# Side-chain choices in a minibinder against a parrot glutaredoxin

The surface that this binder covered on the glutaredoxin-1-like protein of Psittaciformes lay mostly toward the target's C-terminus, where helices met a short stretch of strand and its neighboring loops. Isoleucine, valine and cysteine gave the patch a nonpolar center, bordered by charged and polar side chains. Every structure and every effect on binding described here was predicted by computation, and none was measured.

Target sequence: MPDQLVENKIRCDKVTLFIERGCHYCRNAEEMLKKYNFVPGSLEVVDITQRKDVQDYLQQRTGQRTLPVVFIGRCCIGGLSDLQNVDCKLPRILQQIGALR

Starting binder, 71 residues: SKDAIVKGAAEMAKGMKVNEIFDFRDALMELITDPELREMVRHALIREIIEKSKAVMRAAKATGTGPPEDN

Co-folded model of the target and the binder:
């Protein structure tokens, strides 16, 4: 059930990144996030390439038609451009949710 | 009520610069002892920080100026 897959991964102290393989934007978002020293389990990259049902659910839930889809805690921030727009504040945001060592 | 406290905190944050919201959140976490309320307020203020950070950066790009230092 695609809703449970998505909602069970989203937590307040975690970053969840939904991606599709072969997507350049998805690789860029992953590289931006992997710069940080996350507590084990506080950054999860979820490959939904072969899960059209999950992709459709994410579109319904977030209004975003494309990947990547980024959650910081329980807040959907959007895709790559949205992640780039908060980049200068990311260290402090990630510290405040308790995601970093 | 808990919902009223959370809404009030979020509304106050909307009038603040991003760096001020970080400090406001830290101050509130010291005052709130109820675990459920702490989590609700934390989530609401992180959301406000994210939304304002995105808005500030979009505005800075549109004008060709860098974001203000305390945003």
């Amino acid at each position: 059930m695609p809703d449970q897959l998505v909602e069970n991964k989203i937590r307040c102290d975690k970053v969840t990144l939904f991606i599709e393989r072969g997507c350049h934007y998805c690789r860029n978002a992953e590289e931006m996030l992997k710069k940080y020293n996350f507590v084990p389990g506080s950054l999860e990259v979820v490959d939904i390439t072969q899960r059209k049902d999950v992709q459709d659910y994410l579109q319904q839930r977030t209004g975003q038609r494309t990947l990547p889809v980024v959650f910081i805690g329980r807040c959907c921030i959007g895709g790559l451009s949205d992640l780039q727009n908060v980049d200068c504040k990311l260290p402090r945001i990630l510290q405040q949710i308790g995601a970093l060592r | 009520s808990k919902d009223a406290i959370v809404k009030g905190a979020a509304e106050m944050a909307k009038g603040m610069k991003v760096n001020e919201i970080f400090d406001f959140r830290d101050a509130l976490m010291e005052l709130i002892t109820d675990p459920e309320l702490r989590e609700m307020v934390r989530h609401a203020l992180i959301r406000e920080i994210i939304e304002k950070s995105k808005a500030v950066m979009r505005a800075a790009k549109a004008t060709g100026t860098g974001p203000p230092e305390d945003n």

In the starting model, binder helix 2 lay against target K89, R92, I93 and Q96. Binder helix 3 ran from the target's loop residues C12 and R74, across strand residues I72, C75 and I77, to helical residues D82, N85 and V86. Each variant added a single mutation to the incumbent, the best design up to that point, and was compared with it.

## The edges of the site and positions beyond them

V56I left predicted affinity about where it had been. Although this position belonged to binder helix 3, neither valine nor isoleucine kept up a contact with the target. The extra carbon apparently had nothing to engage, and the starting design remained the incumbent.

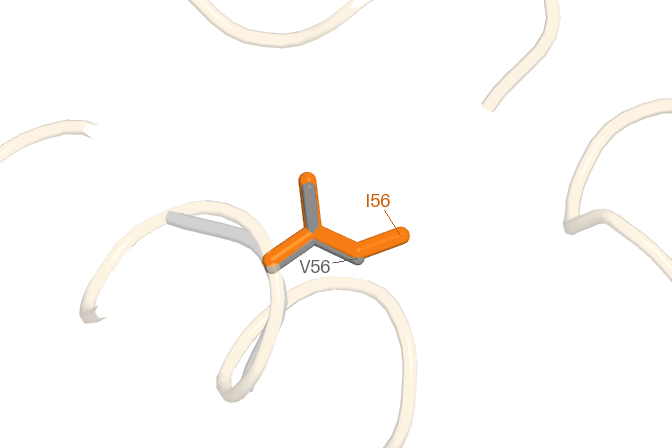
The binder mutation V56I, with the old side chain in gray and the new one in orange; target residues, blue in these close-ups, were too distant to be drawn here. In every panel, a dashed line is a polar contact in that particular model; the text goes by what most predictions agree on, which may be fewer bonds.

V18Q was strongly disfavored by the calculation. Binder V18, on helix 2, had rested against target K89, whereas the glutamine variant could not be placed on the target with confidence. Lysine has a long hydrocarbon stem beneath its charge, which may have suited a compact nonpolar neighbor better than a longer, polar one. Valine was retained.

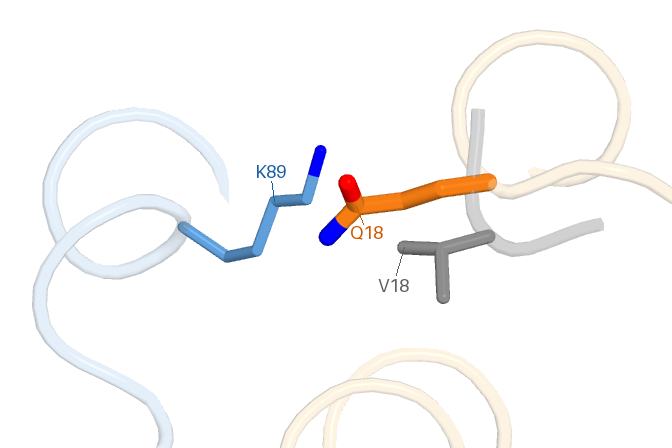
V18Q beside target K89, with the variant superimposed on the incumbent's pose.

H43E was predicted to stabilize the complex. On binder helix 3, histidine had leaned against target R74; glutamate preserved that contact and added a hydrogen bond to the backbone of R74. A negative charge beside the arginine probably helped as well, although no salt bridge between them appeared in the model. This variant became the incumbent.

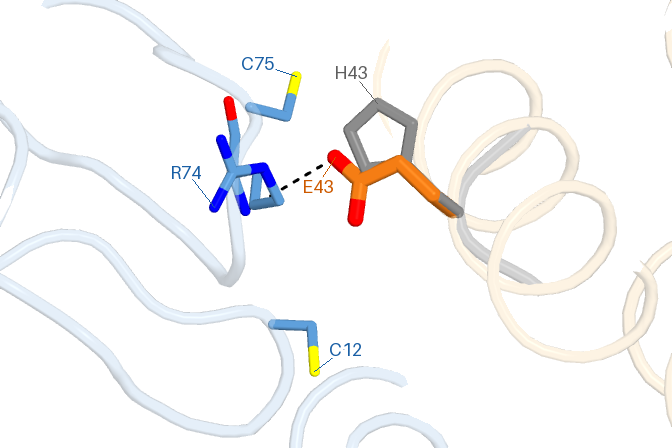
H43E with target residues C12, R74 and C75.

With K7A, the calculation showed no real preference. The position lay on binder helix 1 and had no lasting contact with the target as either lysine or alanine. Its charge therefore seemed dispensable, but removing it offered no advantage, and K7 stayed.

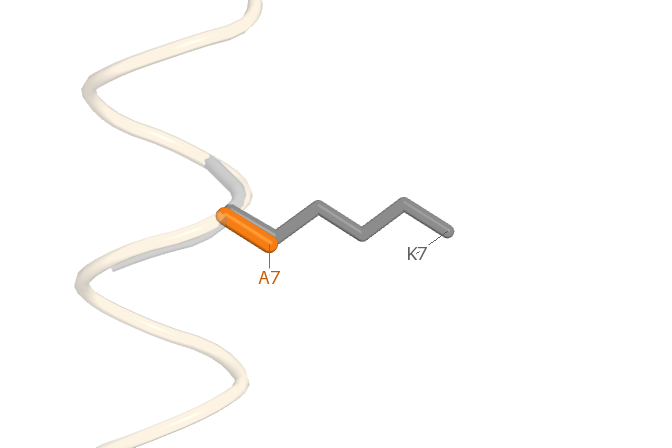
K7A, with no target residue near enough to be shown.

R47F made little difference to predicted affinity and was not adopted. Arginine and phenylalanine at this helix 3 position both lay against target C75. That such different residues served equally suggested a need only for some side-chain surface, which either an arginine stem or an aromatic ring could supply.

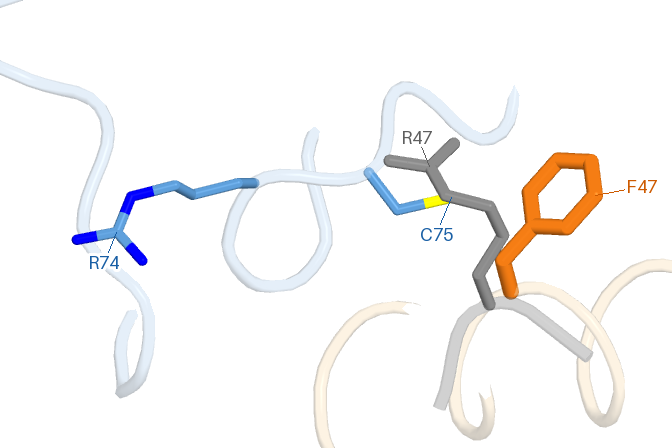
R47F next to target R74 and C75.

Predicted affinity was higher with G66K. Neither glycine nor lysine, in the binder's C-terminal loop, made a persistent contact with the target, and a backbone hydrogen bond from binder N71 to target K89 disappeared. The contacts did not explain the gain, though replacing a flexible glycine may have altered the loop's preferred shape. K66 was carried forward alongside E43.

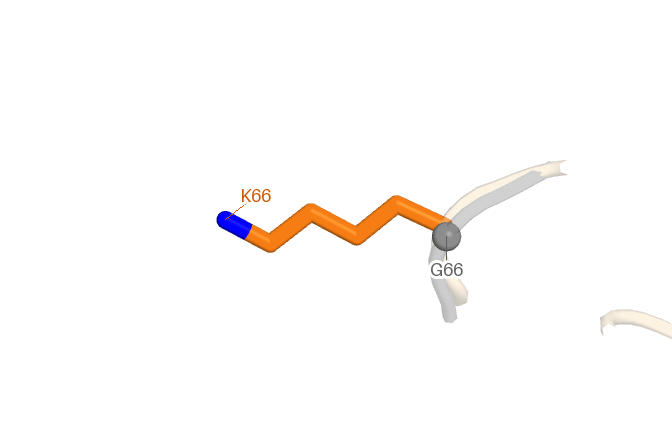
G66K, with no target residue close enough to appear.

## The center of the site and the N85 flank

F22S was predicted to destabilize the complex severely. In the incumbent, F22 on binder helix 2 touched target K89, R92, I93 and Q96 and made a backbone hydrogen bond with Q96. With serine, no reliable binding arrangement emerged. The short side chain presumably could not span the surface that the ring had covered, and F22 was kept.

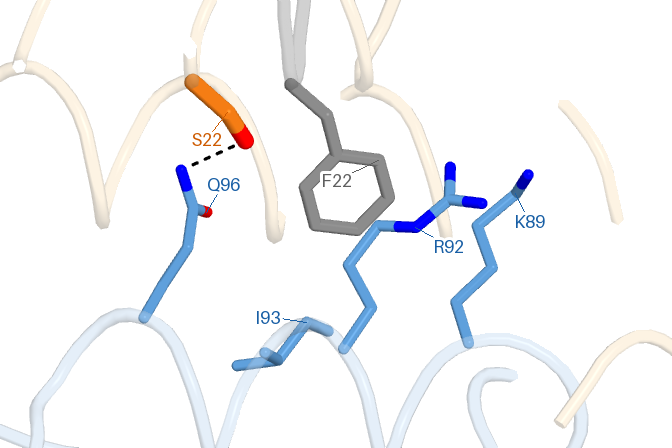
F22S among target residues K89, R92, I93 and Q96.

The calculation heavily disfavored I50A. From binder helix 3, isoleucine had nestled against the target's strand residues I72, C75 and I77, and the alanine variant had no well-defined placement. Trimming the side chain to a methyl group probably left a gap over this nonpolar patch. The incumbent was unchanged.

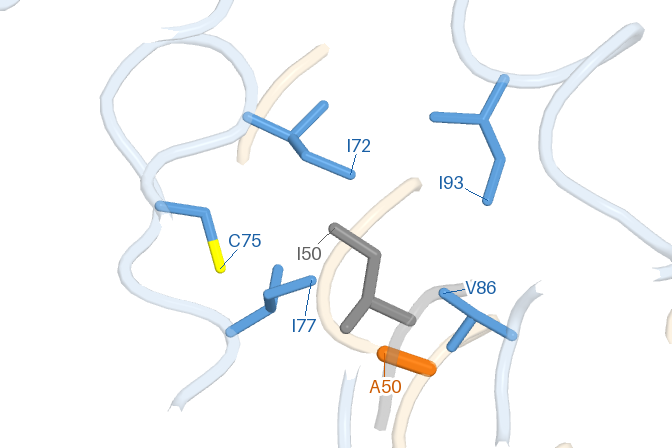
I50A overlaid on the incumbent's pose, with target I72, C75, I77, V86 and I93.

M57A lowered predicted affinity and was set aside. Farther along binder helix 3, alanine still touched target N85, as methionine had. Elsewhere, binder F22 lost contact with target K89, while binder I46 gained contact with target Q96 and binder E69 formed a backbone hydrogen bond with K89. These additions evidently did not compensate, perhaps because alanine covered less of N85.

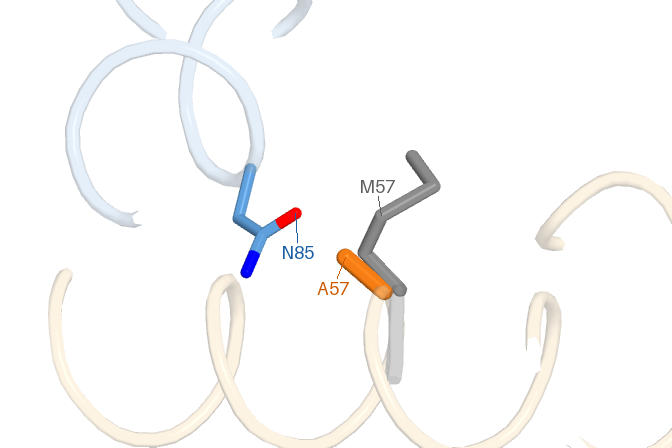
M57A beside target N85.

For F22V, predicted affinity was far lower. The phenylalanine's contacts along the target helix, from K89 to Q96, gave way to a complex of uncertain geometry. Nonpolar character alone was thus insufficient: valine probably lacked the reach, and its branching close to the backbone also tends to suit helices poorly. Phenylalanine stayed.

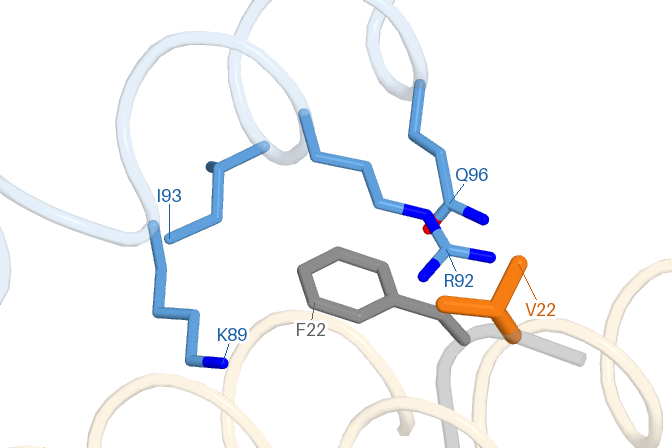
F22V placed on the incumbent's pose, near target K89, R92, I93 and Q96.

## The basic residues R74 and K89

E43R was disfavored by a wide margin in the calculation. Binder E43 still lay against target R74 in the incumbent, though without its earlier backbone hydrogen bond, and the arginine variant found no convincing fit. Repulsion between arginines was a plausible cause. It matched the order at this position, with acidic glutamate ahead of largely neutral histidine and basic arginine last. E43 was retained.

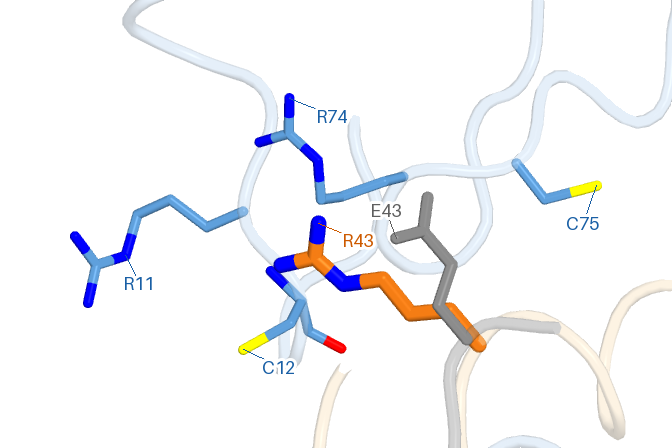
E43R superimposed on the incumbent's pose, with target R11, C12, R74 and C75.

V18Y sharply reduced predicted affinity. Where binder V18 had sat against target K89, tyrosine left the binder's position in doubt. Glutamine and tyrosine are both larger and more polar than valine, so the site appeared to prefer a small nonpolar residue, although size and polarity could not be separated as causes. The mutation was dropped.

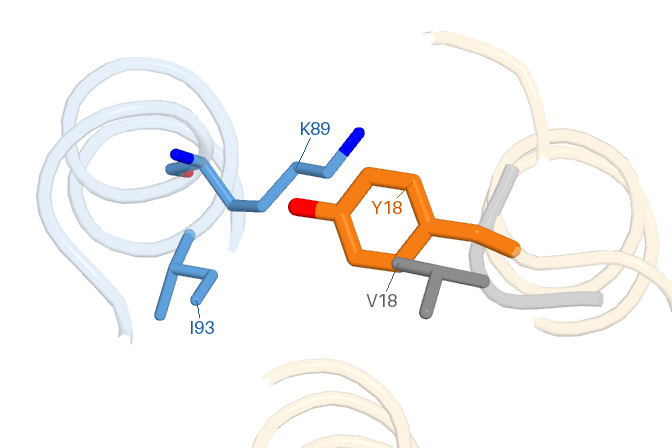
V18Y near target K89 and I93.

## The helical face around R92 and Q96

R25L was strongly favored by the calculation. On binder helix 2, arginine had contacted target Q96 and hydrogen-bonded to its backbone. Leucine kept only the packing, but binder R42 now bonded to that backbone, binder D26 formed a salt bridge with target R92, and binder I46 reached target I93. In exchange, binder F22 lost its backbone hydrogen bond with Q96, and binder I46 and I50 lost touch with target I97 and I72, respectively.

Leucine favors helices, and removing the positive charge beside D26 may have freed that aspartate to pair with the target. The benefit plausibly came from this wider rearrangement more than from leucine's own contact. L25 joined E43 and K66 in the incumbent.

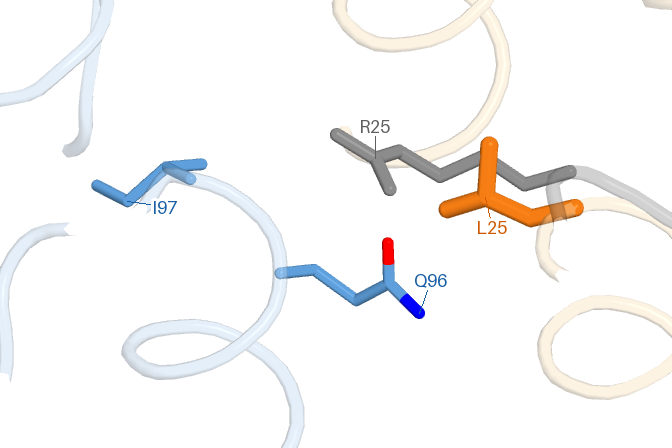
R25L with target Q96 and I97.

F22L was predicted to destabilize the complex and was not kept. Leucine touched target R92 and made a backbone hydrogen bond with it, but gave up the ring's contacts with K89, I93 and Q96. Binder I46, I50 and K54 also lost their packing against target Q96, C75 and V86, respectively. New contacts from binder R42 to target I97 and from binder E69 to target K89 did not make up the difference. Leucine seemed to fill the space only in part.

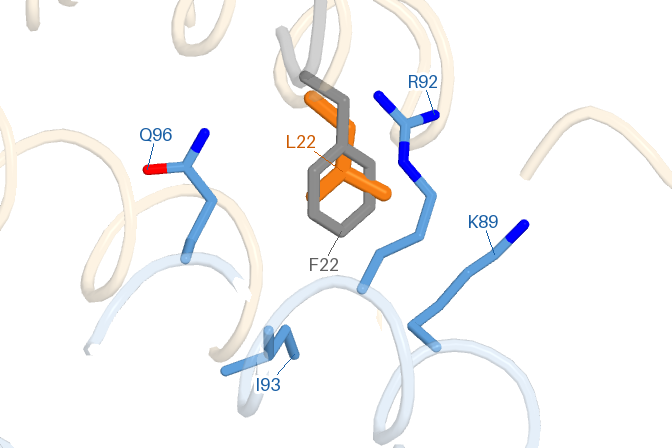
F22L alongside target K89, R92, I93 and Q96.

D23E was roughly neutral in the calculation, so D23 remained. The aspartate on binder helix 2 had formed a salt bridge with target R92. Glutamate held no steady contact, and the bridge from binder D26 to R92 vanished too. These ion pairs may have contributed little overall, as often happens where water competes for charged groups.

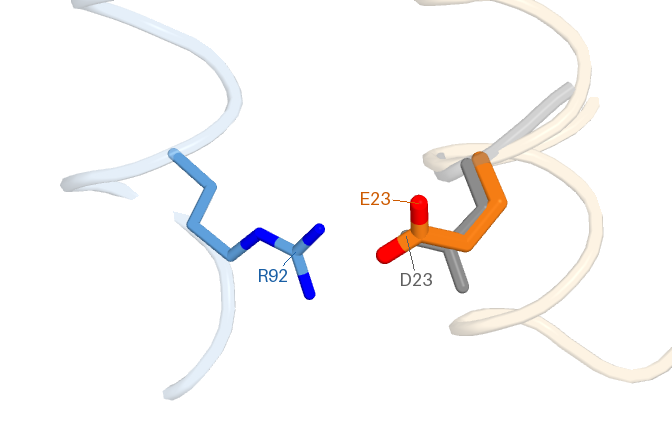
D23E beside target R92.

## The loop at C12

Predicted affinity was essentially unchanged by E39D. Glutamate on binder helix 3 had touched target C12, while the shorter aspartate made no lasting contact; binder I50 meanwhile regained target I72. Either the C12 contact mattered little or the changes offset each other. The incumbent kept E39.

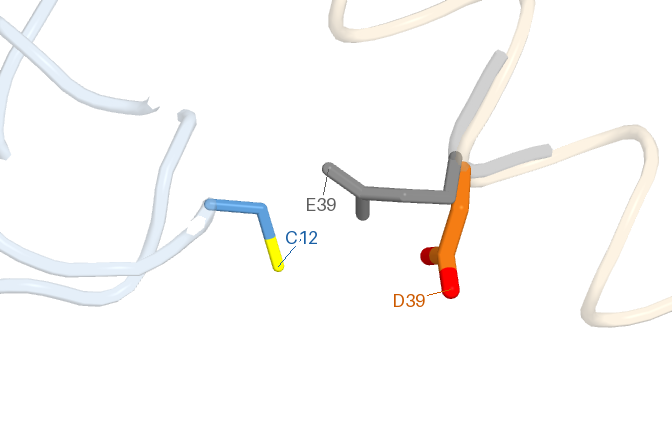
E39D near target C12.

## The surface from K89 to Q96

F22Q was neither favored nor disfavored by the calculation. Glutamine lay against target R92 and Q96 and made both backbone and side-chain hydrogen bonds with Q96, but lacked the ring's contacts with K89 and I93. Binder I46 shifted from target I93 and Q96 to I97, and binder I50 picked up target I72. Polar bonding by a long side chain may have repaid the lost packing in a way that serine, valine and leucine could not. The incumbent stood.

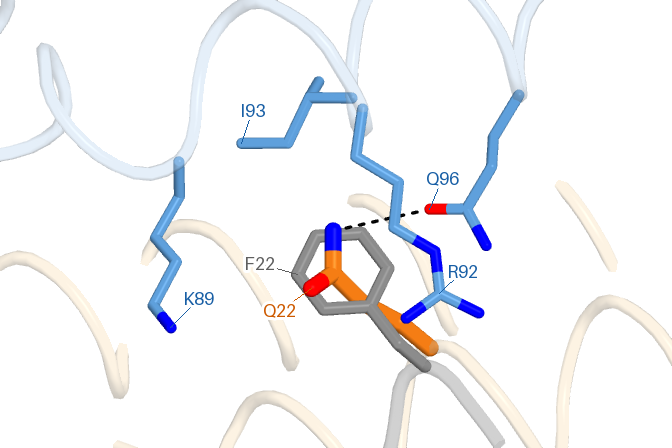
F22Q with target residues K89, R92, I93 and Q96.

## The interface as a whole

The best design carried H43E, G66K and R25L. Its predicted affinity was far higher than that of the starting design, and its interface was modelled with confidence.

Final sequence: SKDAIVKGAAEMAKGMKVNEIFDFLDALMELITDPELREMVREALIREIIEKSKAVMRAAKATGTKPPEDN

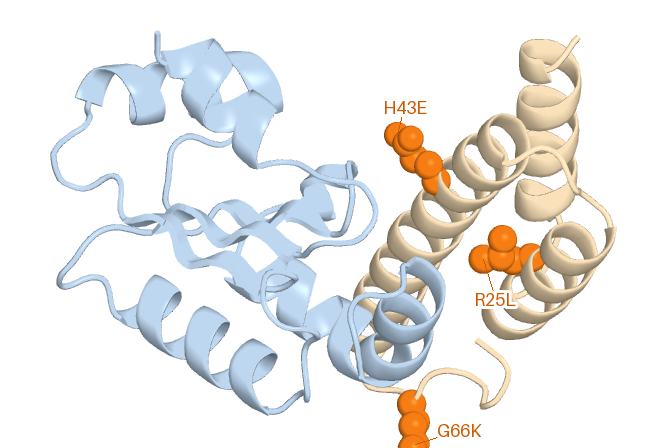
The whole final complex, with the target in pale blue, the binder in pale orange and the side chains that differ from the start as orange spheres.

The predictions favored an interface carried by binder positions 18, 22 and 50: a compact valine against target K89, a broad phenylalanine across K89, R92, I93 and Q96, and a bulky nonpolar isoleucine over C75 and I77. Glutamine was the only substitute tried at 22 that held level, and it was tested only with L25 present. Around these anchors, the calculation preferred an acidic residue at 43 beside target R74, leucine over arginine at 25 beside target Q96, and methionine over alanine at 57 against target N85. Lysine at 66 was also favored, for reasons the contacts left open.

Binder positions 7, 23, 39, 47 and 56 each tolerated the one substitution tried. Binder K54 paired with target D82 in both the starting and final models, but it was never mutated, so its importance remained untested. The changes that the predictions argued most strongly against were larger, more polar residues at 18, short side chains at 22 or 50, and a positive charge at 43.